# Minibinder variants against a Hymenobacter YdeI/OmpD-associated protein

The target is the Hymenobacter protein annotated as "Bacteriocin-protection, YdeI or OmpD-Associated", or possibly one domain of it.

Target sequence: MLELFNAEVTLERFPGKGGWTYAPVGQLPFKVKTHFGNLKVCGRLDEVELAEAHLMPMGQGRRFLPVNAELRKKLGKQAGDVVHLRLFAVEEPEELAVSMADFVECLAEVPKALAAFQRLAVEEQQAWLAWVTQAELEDQKVARIEQAIAQLSGEVLTFTPPPVGPGVR

Starting binder: EDEEEEEERKERIIKIYRKFMMLRMRRRKEPFKKNNSDASEEDIIEMLEFIFEEHFEEFLERFKKRQ

Computed backbone of the complex, before any changes:
């Protein structure tokens, strides 16, 4: 597994209304594929094992790790205290697919496109969804959703999704 | 004329990104609550809104750069 962070950090309080505690990780030394800016990690806070946690964005490429009350109790520490944080990237085979329900909610932003989609045969609906899901990056998925909307509303005729390409013909 | 159509398309892409990102974050709410069990519902919502805004601002920066 790829080591992302191994250092002592001081626990801090988030300045929002809730005032929760976090460990600042700073900018990561290399680009790591993320999902909505979140990065799944595992590792250790002092002697407390982190089987699954997420680094959250805090602006300008910086990350942080929330440290909840259960962790603080196990550590015997609070904001202001120093912890040794060692983190590894978890290769996440998580579902990158777009659900049909989510796709339909996006199409609903343009009612004409949703209406056209609902009139399609199930196989054609699945082909659109598969094509959107096939995009590797989330930004690309969004661009494909917009292209589907444009096509379904009759605004653009320059693109038609390929017939179900991956796994069929 | 073409510039107006392109600006409408850009605005639609931004709108769809916002919607799509919110849908993805809904799926993250329960795991997030599990990992932050001492946080109130209001605290959870505030944290999710903060993450959303940072994520959305990063998207806007990437999107504007491509223009």
């Amino acid at each position: 597994m790829l080591e992302l962070f191994n250092a002592e950090v001081t626990l801090e309080r988030f300045p929002g209304k809730g005032g929760w505690t976090y460990a600042p990780v700073g900018q990561l030394p290399f680009k790591v594929k993320t999902h909505f800016g979140n990065l799944k990690v595992c590792g250790r806070l002092d002697e407390v094992e982190l089987a699954e946690a997420h680094l959250m964005p805090m602006g300008q490429g910086r990350r942080f790790l929330p440290v909840n009350a259960e962790l603080r109790k196990k550590l015997g520490k609070q904001a202001g205290d120093v912890v040794h944080l060692r983190l590894f990237a978890v290769e996440e085979p998580e579902e990158l697919a777009v659900s049909m329900a989510d796709f339909v909610e996006c199409l609903a932003e343009v009612p004409k496109a949703l209406a056209a989609f609902q009139r399609l045969a199930v196989e054609e609906q699945q082909a659109w969804l598969a094509w959107v899901t096939q995009a590797e990056l989330e930004d690309q998925k969004v661009a494909r959703i917009e292209q589907a909307i444009a096509q379904l509303s009759g605004e653009v005729l320059t693109f038609t999704p390929p017939p179900v390409g991956p796994g069929v013909r | 004329e073409d510039e107006e159509e392109e600006e409408e398309r850009k605005e639609r892409i931004i709108k769809i990104y916002r919607k799509f990102m919110m849908l993805r974050m809904r799926r993250r709410k329960e795991p997030f609550k599990k990992n932050n069990s001492d946080a109130s519902e209001e605290d959870i919502i505030e944290m999710l809104e903060f993450i959303f805004e940072e994520h959305f601002e990063e998207f806007l920066e990437r999107f504007k750069k491509r223009q």

All structures and binding effects here are computed, not measured, and may be mistaken.

## I16F and I51E

The binder's I16 rests against target V142, I145, E146 and I149, and its I51 against target P57. By the model, this variant is far less likely to bind than the starting design, which remains the running best. No reliable pose emerges. A bulky ring may crowd the target helix, or glutamate may sit poorly against proline.

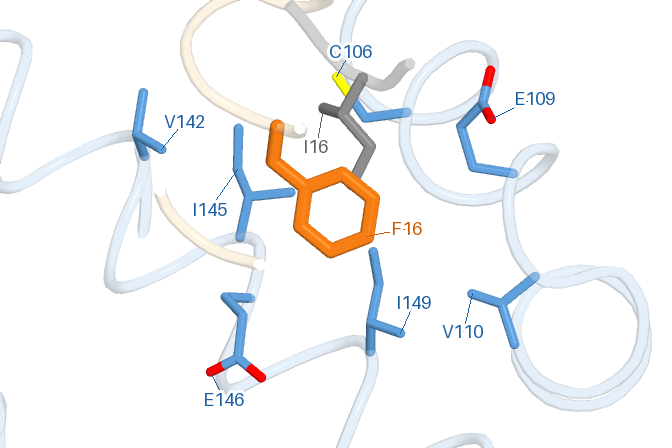
I16F near target V142, I145, E146 and I149, with the old side chain gray, the new one orange and target residues blue. Throughout, dashed lines are the polar contacts of just the one model drawn; the description keeps to bonds found in a majority of the models.

## K15Y and N36L

Binder K15 forms a salt bridge with target E109, while loop residue N36 only grazes target P66 and N68. The variant is much less likely to bind, by the model, and cannot be placed with confidence. Tyrosine gives up the positive charge, and leucine may disturb the loop, but neither swap can be singled out.

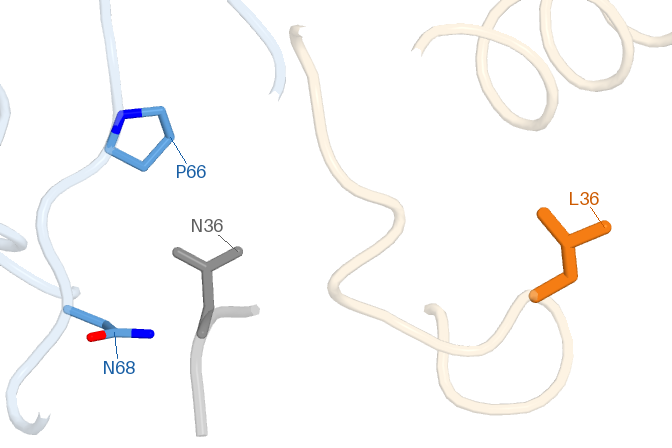
N36L beside target P66 and N68, with the variant overlaid on the earlier pose.

## R27T and R62K

Binder R27 hydrogen-bonds to target S99 and pairs with target D102, and binder R62 pairs with target D139. With these swaps, the model finds binding less likely. T27 merely brushes target L96, and K62 holds no lasting contact. Arginine's reach and multiple hydrogen-bond donors probably suit these acidic sites.

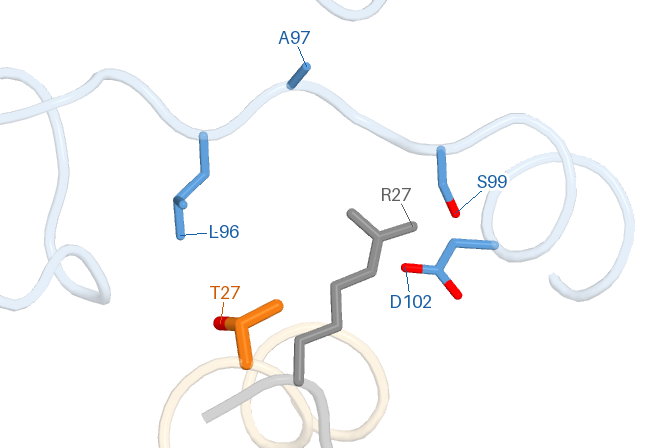
R27T with target L96, A97, S99 and D102.

## Y17F and N35R

On the binder's first helix, Y17 leans on target V142, and N35 makes a backbone hydrogen bond to target N68. This variant is more likely to bind, by the model, and becomes the running best, so both swaps carry forward.

F17 keeps the valine contact, while R35 lies against target H54 and hydrogen-bonds to it. Dropping a hydroxyl may suit the nonpolar contact, and arginine's length may add an anchor. Either could explain the gain.

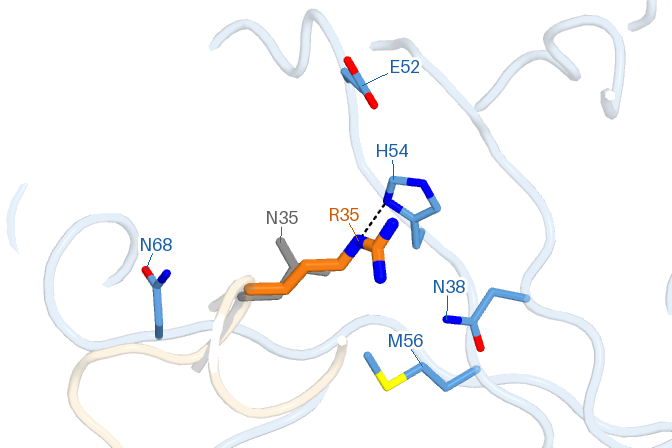
N35R among target N38, E52, H54, M56 and N68.

## I13L and D38E

Binder I13 touches target E146. In the binder's loop, D38 sits against target N68 and A69, hydrogen-bonding to the latter's backbone. The model rates the variant less likely to bind than the running best. L13 keeps its partner, but the pose shifts, with E38 meeting target A53 and bonding to target N68 through backbone. The longer acid may fit the original loop site poorly.

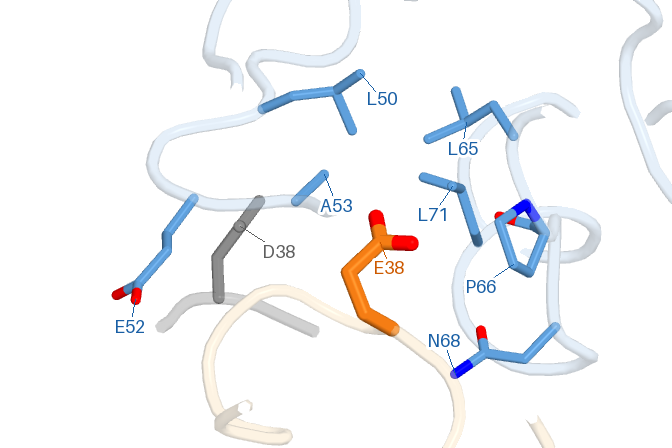
D38E near target A53, P66 and N68, with the old binder overlaid on the new pose.

## L23E and R27S

Binder L23 lies across target D102 and E105, and binder R27 bonds to target S99 and D102. Binding becomes far less likely, by the model. E23 puts a negative charge beside target D102, and S27 scarcely reaches target L96. The pair probably trades attraction for repulsion at this acidic patch.

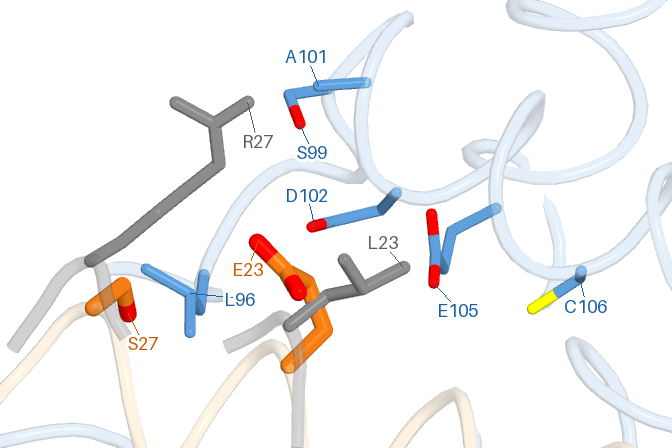
L23E and R27S with target L96, S99, D102 and E105.

## I16K and E46Q

Binder I16 nestles among target V142, I145, E146 and I149. Binder E46 touches target G16 and hydrogen-bonds to the backbone of target K17. By the model, the variant is far less likely to bind, and no dependable pose is found. Both ring and charge at position 16 have now accompanied a lost pose, suggesting a need for a compact hydrophobe, though neither was tested alone.

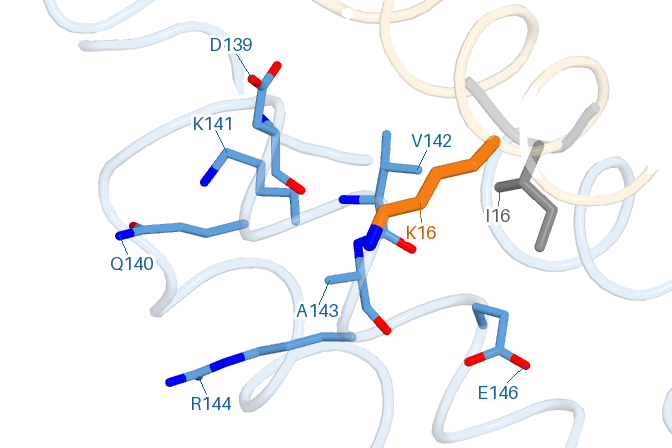
I16K near target V142, A143 and E146, with the variant overlaid on the earlier pose.

## F20L and R24M

Binder F20 contacts target V98, C106, K141, V142 and I145. One turn along, R24 touches target F36 and L96, bonds to the L96 backbone and forms a salt bridge with target E138. The model makes this variant far more likely to bind. It becomes the running best, and both swaps are kept.

L20 now meets target F36, V98 and C106, and M24 rests on target F36. Binder F17 also reaches target F36 and E138, and binder R28 bonds to the backbone of target H35. Smaller, uncharged side chains plausibly let the helix settle around the target's F36 ring, outweighing the lost salt bridge. The credit belongs to the pair.

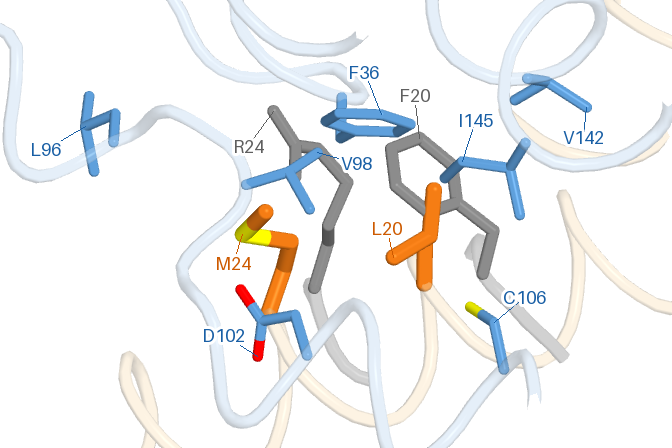
F20L and R24M with target F36, L96, V98 and C106.

## F32Y and F59Y

Binder F32 sits against target W20 and M56, and binder F59 against target D139. Adding a hydroxyl to each ring leaves the variant much less likely to bind, by the model. Y59 keeps its contact, but Y32 loses target W20 and only skims M56. The hydroxyl at 32 may be unwelcome between those nonpolar side chains.

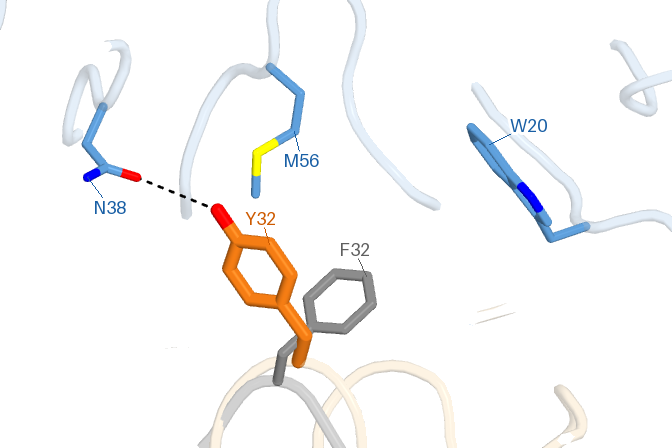
F32Y with target W20, N38 and M56.

## K15R and M47I

In the running best, binder K15 has no stable partner, and M47, on the second helix, contacts target F14 and W20. The variant is less likely to bind, by the model. Yet R15 gains a salt bridge to target E109, and I47 retains both aromatic partners. Binder F17, R28 and I44 each lose a contact, so perhaps branched isoleucine seats the helices less well than flexible methionine.

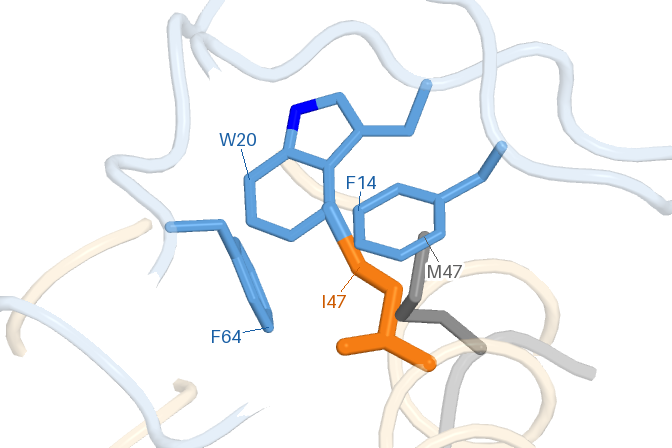
M47I with target F14, W20 and F64.

## I13L and P31I

Binder I13 touches target V142 and E146, while binder P31 makes no regular contact. The model judges binding less likely than for the running best. L13 adds target A143, I31 stays unengaged, and binder F17 loses target F36. Both variants with L13 have fallen behind, hinting that isoleucine's shape fits better, but the contacts give no clear reason.

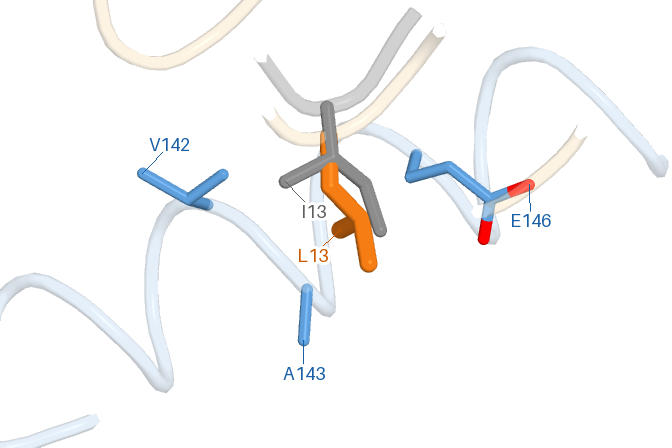
I13L with target V142, A143 and E146.

## P31I and E58A

Binder P31 has no consistent target partner. Binder E58 hydrogen-bonds to the backbone of target G61 and pairs with target R63. This variant is less likely to bind, by the model. Neither new residue holds on to the target. Alanine's loss of both polar links is a plausible cost, though replacing proline could also reshape the first helix.

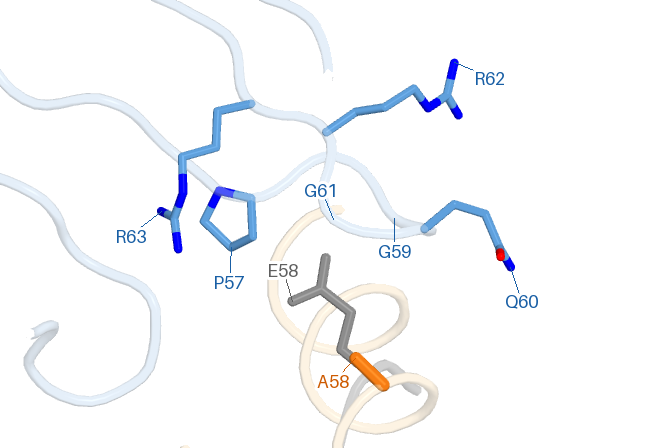
E58A with target G59, Q60, G61 and R63.

## L20Y and D43E

Binder L20 fits against target F36, V98 and C106, and binder D43 touches target W20. By the model, binding is far less likely after these swaps. Y20 keeps target F36 but exchanges V98 and C106 for E138 and V142. E43 adds target G18 and a backbone hydrogen bond with target W20. Tyrosine is probably too large for leucine's site, consistent with the earlier gain when phenylalanine was replaced.

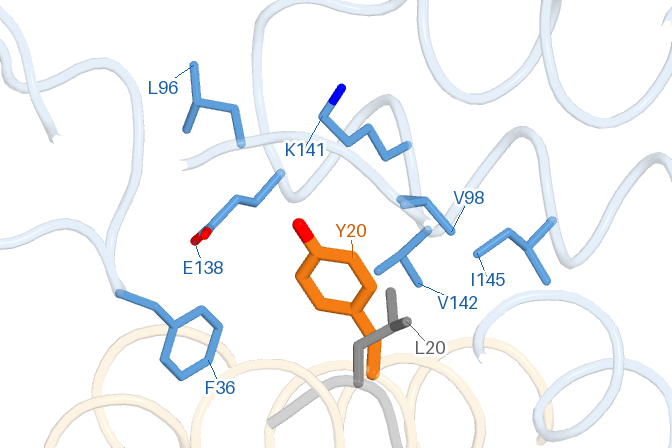
L20Y with target F36, V98, E138 and V142.

## F32Y and D43E

Binder F32 contacts target W20 and M56, and binder D43 also meets that tryptophan. The model finds the combination less likely to bind than the running best. Y32 again loses target W20, while E43 repeats its extra contacts. The drop is milder than when either swap appeared before, suggesting that F59Y and L20Y added costs of their own.

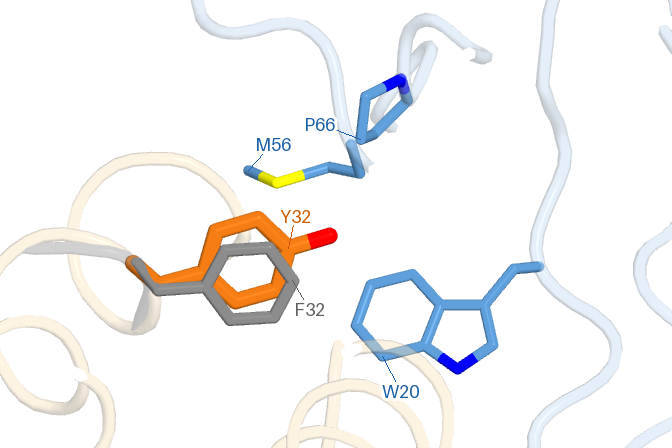
F32Y with target W20, M56 and P66.

## R28F and E46Q

Binder R28 hydrogen-bonds to the backbone of target H35 and F36 and touches target N38. Binder E46 now lacks a steady partner. The variant is less likely to bind, by the model. F28 turns to target H54 and M56, and Q46 only brushes the target's G16–G18 loop. The ring's new packing probably cannot repay the lost hydrogen bonds.

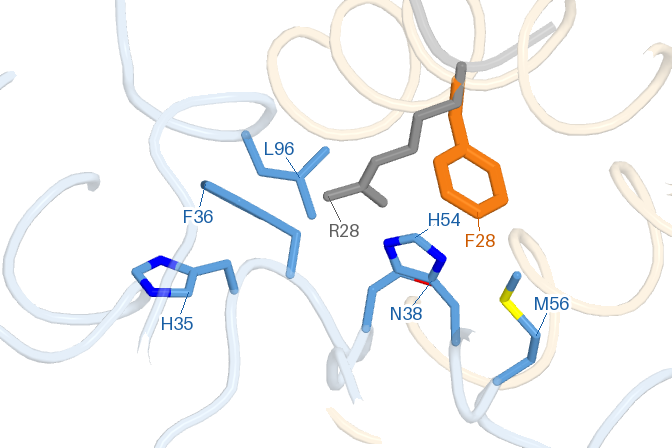
R28F with target H35, F36, N38, H54 and M56.

## R12H and L23N

Binder R12 lies against target E146 and I149 and forms salt bridges with target E146 and E155. Binder L23 covers target D102 and E105. By the model, this variant is about as likely to bind as the running best, which stays in place.

H12 makes only glancing contact with target V110 and E146, while N23 hydrogen-bonds to target D102 and E105. The salt bridges may be dispensable, or the neutral amide, which avoids glutamate's repulsion, may offset their loss.

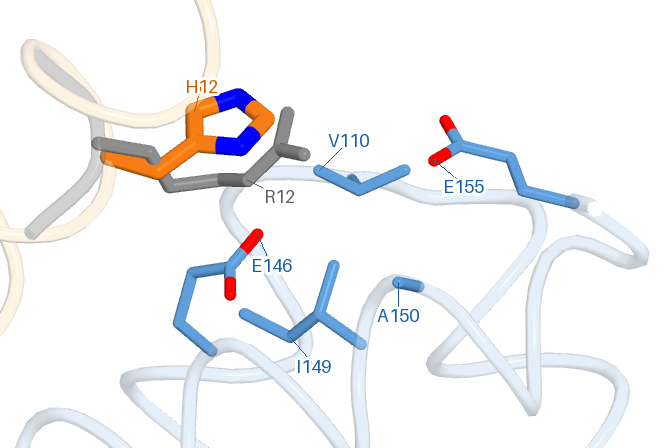
R12H with target V110, E146, I149 and E155.

## E46I and H55N

Binder E46 has no persistent contact. Binder H55 sits against target F36, G37 and P57, hydrogen-bonding to the G37 backbone and to target E138. The model rates this variant far less likely to bind. I46 hardly meets target K17 and G18, and N55 retains only target P57. Histidine's combination of ring packing and hydrogen bonding is the likelier loss, although position 46 may contribute.

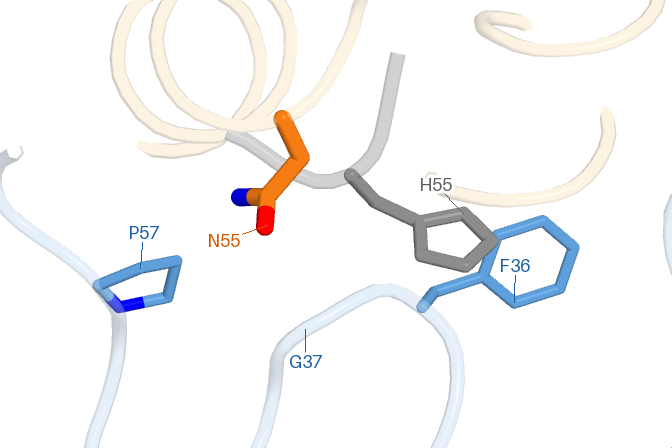
H55N with target F36, G37 and P57, with the old binder overlaid on the new pose.

## The resulting design

The best design overall carries Y17F, F20L, R24M and N35R. By the model, it is far more likely to bind than the starting design, and its interface is predicted with confidence.

Final binder: EDEEEEEERKERIIKIFRKLMMLMMRRRKEPFKKRNSDASEEDIIEMLEFIFEEHFEEFLERFKKRQ

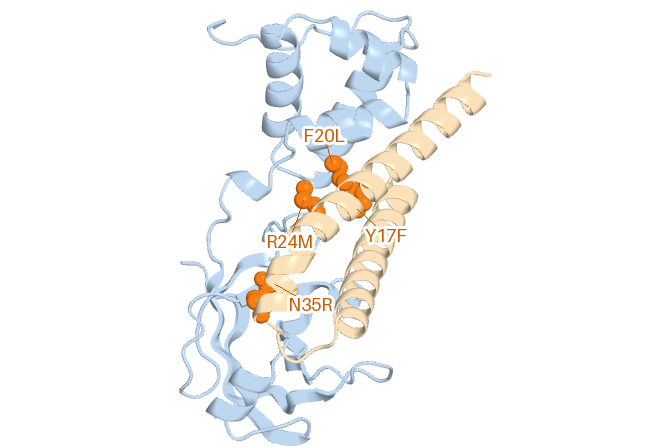
The whole final complex, with the target pale blue, the binder pale orange and side chains that differ from the start as orange spheres.

## What this target wants

The predictions favor a nonpolar core, though paired swaps make each position's share an inference. Binder F17, L20, M21 and M24 gather around target F36, with L20 also reaching target V98 and C106. Binder I13 and I16 cover the target helix around V142 and E146. Binder F32 and M47 meet target W20, and binder I51 meets target M56, P57 and F64.

Around that core, they favor polar side chains with specific partners: binder R27 for target D102, R28 for the target's H35–F36 backbone, R35 for target H54, H55 for target G37 and E138, E58 for target R63, and R62 for target E138 and D139. Binder positions 12 and 23 tolerate histidine and asparagine together.

The modelled outcomes argue against rings at binder positions 16 and 20, charge at 16, tyrosine at 32, an acid facing target D102, and short side chains at 27 or 55. An added contact alone, even a salt bridge, does not ensure better predicted binding.